Designing a minibinder for a HicA family toxin

The target is a bacterial HicA family toxin from a type II toxin-antitoxin system. The sequence used here may cover just one domain.

Target sequence: MRVLSGKAVCQILKRHGFVQIRQRGSHVIMQKKSSNSTITVPVPNHSELKIGTLRSIIRQCGIAKAEFD

The starting design is a helical minibinder of 94 residues: ESRERRIRRIAKRRALRFILENAARKDEIIAALSPEIAAAYRMLVGMYIEEGEDDSEESVESSQMLDVFVDLIREEKKSSEIHREIYDAIFGGL

Modelled complex:
Amino acid sequence: MRVLSGKAVCQILKRHGFVQIRQRGSHVIMQKKSSNSTITVPVPNHSELKIGTLRSIIRQCGIAKAEFD
Amino acid sequence: ESRERRIRRIAKRRALRFILENAARKDEIIAALSPEIAAAYRMLVGMYIEEGEDDSEESVESSQMLDVFVDLIREEKKSSEIHREIYDAIFGGL
Repeated sequence: MRVLSGKAVCQILKRHGFVQIRQRGSHVIMQKKSSNSTITVPVPNHSELKIGTLRSIIRQCGIAKAEFD
Repeated sequence: ESRERRIRRIAKRRALRFILENAARKDEIIAALSPEIAAAYRMLVGMYIEEGEDDSEESVESSQMLDVFVDLIREEKKSSEIHREIYDAIFGGL
């Protein structure tokens, strides 16, 4: 399984239309607004995200899992 | 330990207890919360229920997410029945 930093995850999210709307302590709050929905994903600002954390982010963000390889 | 630090520790423990006790209601709860709170709640469900926490590094990430969740619940201006239920569970008597 590939290891990603919070920064790398945020860059992937930005490529898919997410923007950073705030930072709350050790987390960056990423958000993508569309015509009828808003997706919000908190991303830990850590150099190495746990696999369970990454899976949770992928489930929430609506981006294909392959984009995080 | 300062009073503020003690209150935060208790609030985080109560937040986790609420999430674990209400696992069967997760979809209802997430649907009723504002976007930022719902995102934090779903992350915590993922960490503690779906993936199971058994590693100290995972404990640090989940502990920090509990901090975020507690802060969001405390700061929320819009009040729904679900938000009030969570607020009371976390902060009741504090």

The site spans target strands carrying Arg22, His27, Ile29, Thr40 and Pro42, a helix carrying Ser56, Ile57, Arg59 and Gln60, and nearby loops. The binder meets it mainly through its third and fifth helices. Every structure and outcome here is computed rather than measured. Each candidate is compared with the incumbent, the best design so far, and all replacements are in the binder.

1. Does predicted binding go down after Arg8Lys and Glu81Asp? No, it stays about level. These positions, in the first and sixth helices, make no steady contact with the target before or after, and both replacements preserve charge. The starting design remains the incumbent.

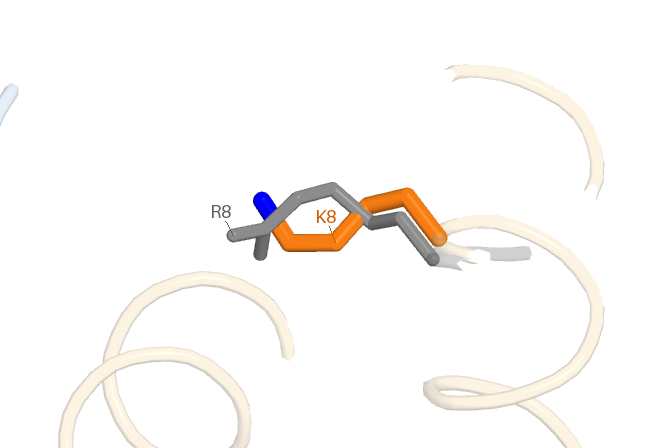
Arg8Lys, with the old side chain in gray and the new one in orange; target residues are blue in close-ups, but none is near enough to appear here. The close-ups each come from a single predicted structure, whose polar contacts are dashed; the discussion ignores those that don't recur across predictions.

2. Is the candidate with Pro35Leu and Glu36Leu predicted to bind more tightly or more loosely than the incumbent? Far more loosely, so it is set aside. In the incumbent's third helix, Pro35 only grazes the target's Thr40, while Glu36 rests against Arg22 and Ile29 and forms salt bridges with Arg22 and Arg24. Leucine cannot pair with those arginines, which may explain the loss, but the candidate has no reliable pose and either replacement could contribute.

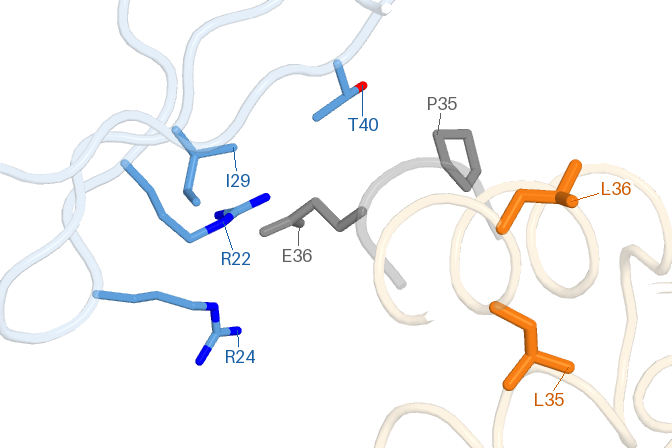
Pro35Leu and Glu36Leu laid onto the incumbent's pose, beside target Arg22, Arg24, Ile29 and Thr40.

3. Are Glu50Gln and Glu57Gln expected to increase affinity? No, little change is expected, and the incumbent stays. Position 50, in the third helix, trades its salt bridge with the target's Arg59 for a hydrogen bond and packing with the same residue. The binder's Arg42 also gains a hydrogen bond to the backbone of target Thr40, and these gains may offset the lost charge pair. Position 57, in the fourth helix, has no lasting target contact either way.

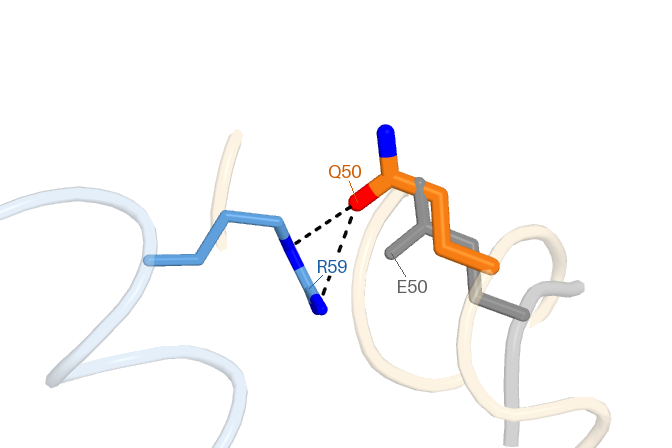
Glu50Gln beside target Arg59.

4. Does modelled binding drop with Pro35Leu and Met65Arg? Yes, it drops sharply, and neither is kept. Pro35 is marginal to the interface, but Met65, in the fifth helix, lies against the target's His27 and Pro42. Arginine would bring a charge onto those rings, on a surface already rich in positive residues. Still, the candidate cannot be placed with confidence, and Pro35Leu also appears in candidate 2, so it remains a suspect.

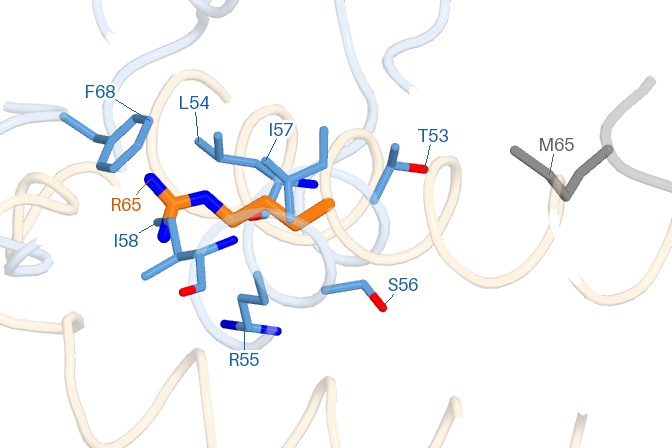
Met65Arg laid onto the incumbent's pose, with target residues including Thr53, Arg55, Ser56 and Ile57.

5. Do Lys77Ala and Ser79Gln make for tighter or looser predicted binding? Neither; it roughly matches that of the incumbent, which stays. Both positions lie in a binder loop, and neither the old nor the new side chains steadily engage the target.

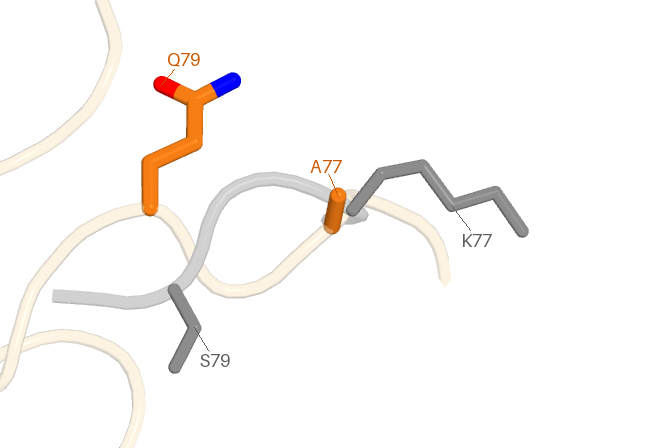
Lys77Ala and Ser79Gln, with no target residue close enough to draw.

6. Should we expect higher affinity from Glu51Asp and Gln64Leu? No, a decrease is expected, and the pair is dropped. Glu51, in the third helix, touches the target's Gly52 and forms salt bridges with Arg55 and Arg59. Gln64, in the fifth, hydrogen-bonds to target Ser26 and His46. Aspartate has a shorter reach and leucine's side chain cannot hydrogen-bond, so either could hurt, though the new pose is too uncertain to tell.

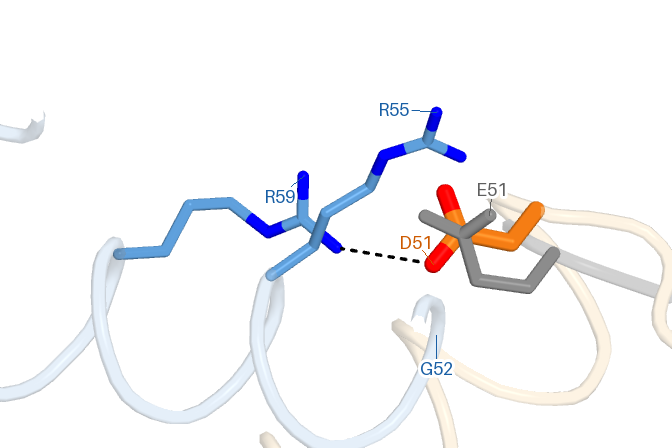
Glu51Asp with target Gly52, Arg55 and Arg59.

7. After Gln64Asp and Met65Asn, does computed binding go down? Yes, it goes down, and the incumbent holds. Both fifth-helix side chains get shorter. Aspartate may miss Gln64's hydrogen bonds to target Ser26 and His46, while polar asparagine seems a poor substitute for methionine against His27 and Pro42. No dependable pose is available to check either idea.

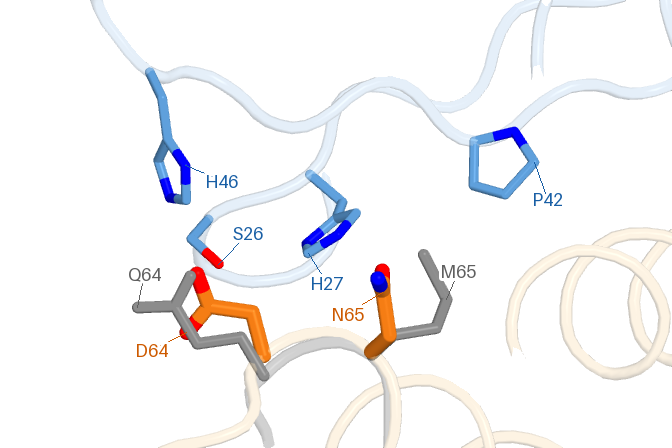
Gln64Asp and Met65Asn laid onto the incumbent's pose, with target Ser26, His27, Pro42 and His46.

8. Is the candidate with Gly46Ser and Val68His modelled as a tighter or a looser binder? Looser, so it is not kept. Gly46, in the third helix, just brushes the target's Ser56 and Arg59, while Val68, in the fifth, sits against His27. Serine may crowd a close approach, or histidine may be too polar or awkwardly shaped for valine's place. With the new pose unresolved, both are guesses.

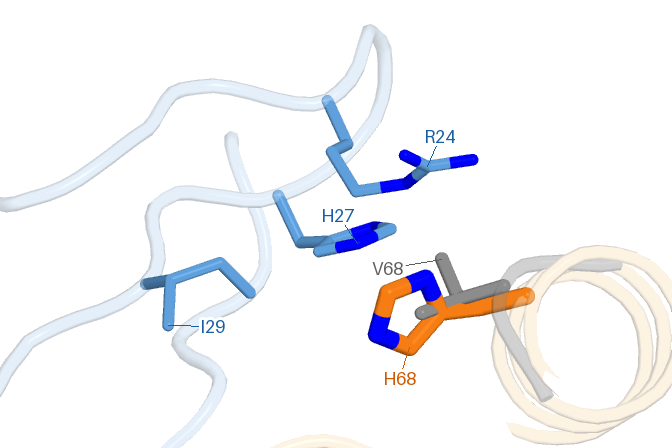
Val68His with target Arg24, His27 and Ile29.

9. Are Glu36Arg and Glu51Asp expected to raise affinity? No, they are expected to lower it, and the incumbent stays. The original glutamates both pair with target arginines: Glu36 with Arg22 and Arg24, and Glu51 with Arg55 and Arg59. Reversing one charge invites repulsion, and shortening the other side chain may strain its salt bridges. The candidate gives no trustworthy pose, and the two effects cannot be separated.

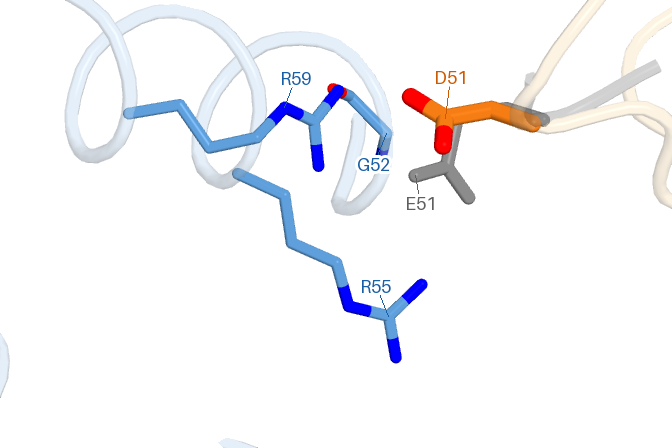
Glu51Asp laid onto the incumbent's pose, with target Gly52, Arg55 and Arg59.

10. Does predicted binding fall with Ala39Leu and Glu50Gln? Yes, by a large margin, and both are discarded. Ala39, in the third helix, tucks its methyl group against the target's Thr40 and Pro42. Glu50Gln gives up a salt bridge to target Arg59 but is tolerated in candidate 3, making Ala39Leu the likelier cause. Leucine may simply not fit, although there is no firm pose to confirm it.

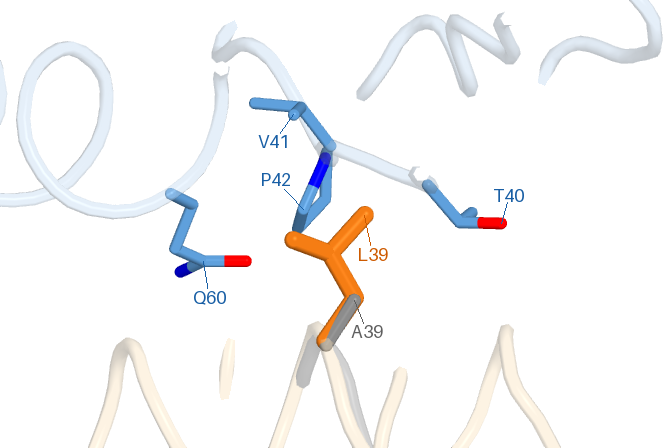
Ala39Leu laid onto the incumbent's pose, with target Thr40, Val41, Pro42 and Gln60.

11. Do Arg42Asp and Leu72His tighten or loosen computed binding? They loosen it, so the starting design is still the incumbent. The binder's Arg42 lies near the target's like-charged Arg59, so an acid might seem helpful, but it also leans on Gln60, which short aspartate may not reach. In the fifth helix, histidine may disturb Leu72's packing against target Arg24. The candidate's placement is uncertain, leaving the cause open.

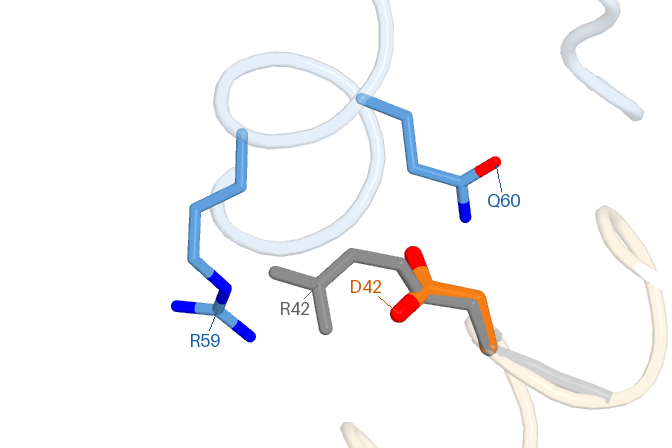
Arg42Asp laid onto the incumbent's pose, with target Arg59 and Gln60.

12. Is affinity expected to increase with Glu53Tyr and Val68Ile? Yes, a large increase is expected, and this candidate becomes the incumbent. In a binder loop, Glu53 has no steady partner, whereas Tyr53 lies against the target's Gly52 and hydrogen-bonds to its backbone. Ile68, one carbon larger than valine, keeps target His27 and also reaches Pro42 and Pro44, rings well suited to a nonpolar side chain. The pose shifts too: the binder's Met47 now meets target Ser56, and its Gln64 presses against target Pro44 and His46. In exchange, Glu36 loses its packing on target Arg22 and its salt bridge to Arg24, and Arg42 leaves target Gln60. Broader packing plausibly outweighs those losses, but the credit belongs to the pair.

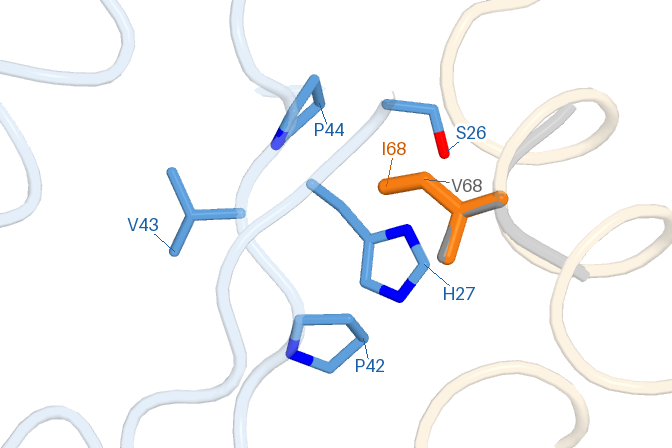
Val68Ile, with the earlier binder laid onto the candidate's pose, beside target His27, Pro42 and Pro44.

13. Does modelled binding go down after Ile68Met and Leu72Met? No, it goes up instead, and both replacements join the incumbent. Their target partners are unchanged: His27, Pro42 and Pro44 for position 68, and His27 for position 72 in the shifted pose. Elsewhere, the binder's Ala39 picks up contact with target Pro42, and the backbone of its Gly46 gains a hydrogen bond to target Arg59. Flexible methionines may let the helices settle better, but their own contacts do not explain the gain.

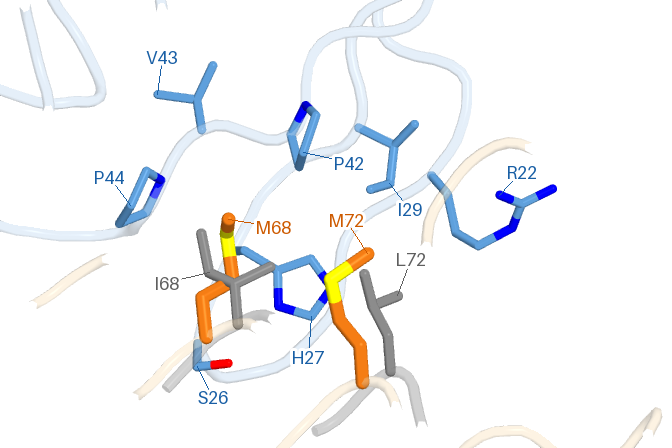
Ile68Met and Leu72Met with target residues including His27, Ile29, Pro42 and Pro44.

14. With Met47Ser and Met68Ser, is predicted binding tighter or looser? Looser, so both methionines stay. In the third helix, Ser47 hydrogen-bonds to the target's Ser56 instead of packing against it. Ser68 keeps target His27 but loses both prolines. The binder's Met65 and Met72 pick up those prolines, while other contacts disappear, including the salt bridge from Glu51 to target Arg59. Small polar side chains apparently do not make up for the lost nonpolar surface.

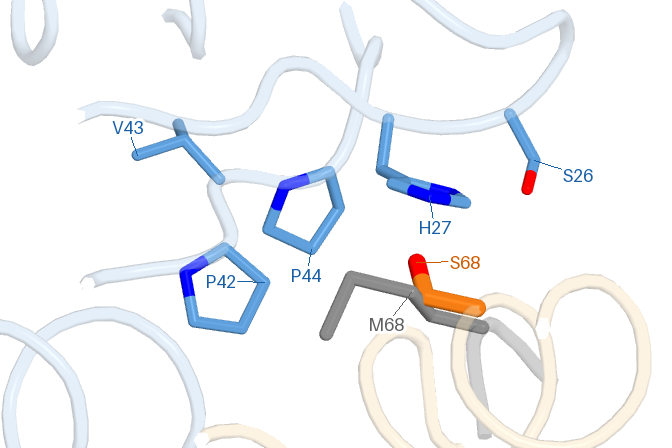
Met68Ser with target residues including His27, Pro42 and Pro44.

15. Are Ala39Tyr and Met68Val expected to improve affinity? No, a large decrease is expected, and the incumbent stands. Tyr39 still touches the target's Thr40, and Val68 still touches His27 and Pro44, but both lose Pro42. As in candidate 10, a bulky residue at position 39 may hold the helix away from the target, though valine's shorter reach could also contribute.

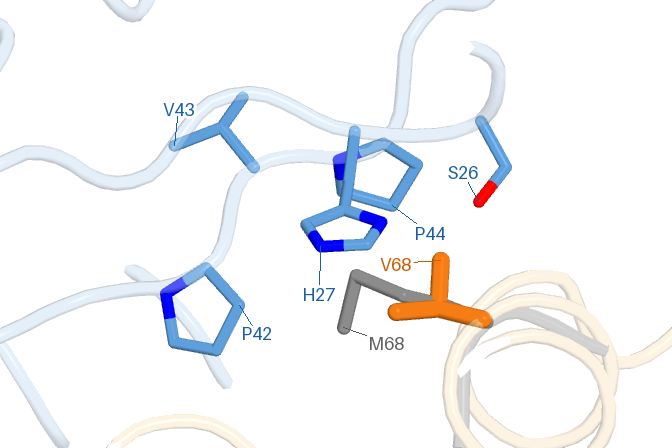
Met68Val with target residues including His27, Pro42 and Pro44.

16. Does computed binding decline with Met43Asp and Met68His? Yes, steeply, and neither is adopted. Met43, in the third helix, spans the target's Pro42, Ser56, Ile57 and Gln60, so aspartate would put a short, charged group where a long nonpolar one fits. Histidine may also cover target His27, Pro42 and Pro44 less well than Met68 does. Both readings are inferences, since no convincing pose emerges.

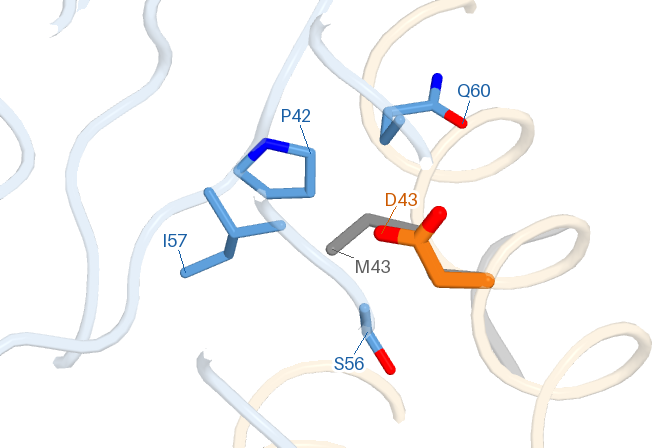
Met43Asp laid onto the incumbent's pose, with target Pro42, Ser56, Ile57 and Gln60.

The best design overall is candidate 13, which differs from the start by Glu53Tyr, Val68Met and Leu72Met. It is predicted to bind far better than the starting design, and its interface is modelled with confidence.

Final sequence: ESRERRIRRIAKRRALRFILENAARKDEIIAALSPEIAAAYRMLVGMYIEEGYDDSEESVESSQMLDMFVDMIREEKKSSEIHREIYDAIFGGL

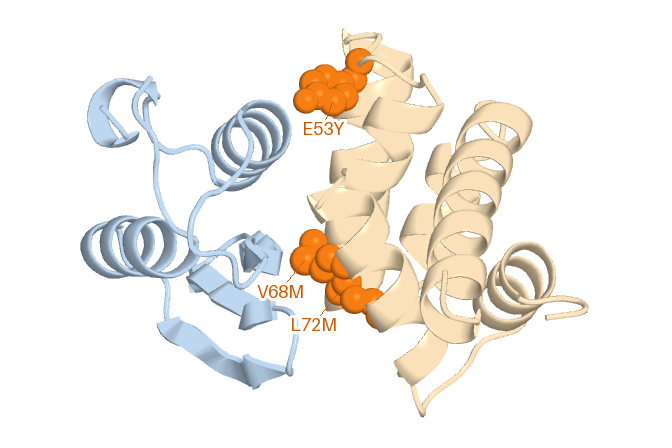
The final complex, with the target in pale blue, the binder in pale orange and the side chains that differ from the start as orange spheres.

So what does this target want? The predictions favor a nonpolar center built around its His27, Pro42 and Pro44 and the neighboring helix. From the binder's fifth helix, Met68 covers all three rings and Met72 adds to the contact with His27. From the third, Met43 bridges the target's strand and helix, Met47 meets Ser56, and small Ala39 fits against Thr40 and Pro42.

Around that center, they favor acidic side chains facing the target's arginines: binder Glu36 at Arg22, and Glu50 and Glu51 at Arg59, with glutamine tolerated at position 50 in the starting design. The binder's Gln64 supplies hydrogen bonds to target Thr53 and the backbone of Glu48 and Lys50, while its aromatic Tyr53 extends the interface to target Gly52.

The predictions argue against bulk at binder position 39, charged or short polar residues at 43 and 65, serine or histidine at 68, removing the acid at 36 and shortening the one at 51. Replacements away from the interface make little difference. Because every candidate changes two residues, the evidence is firmer for each pair than for any single position.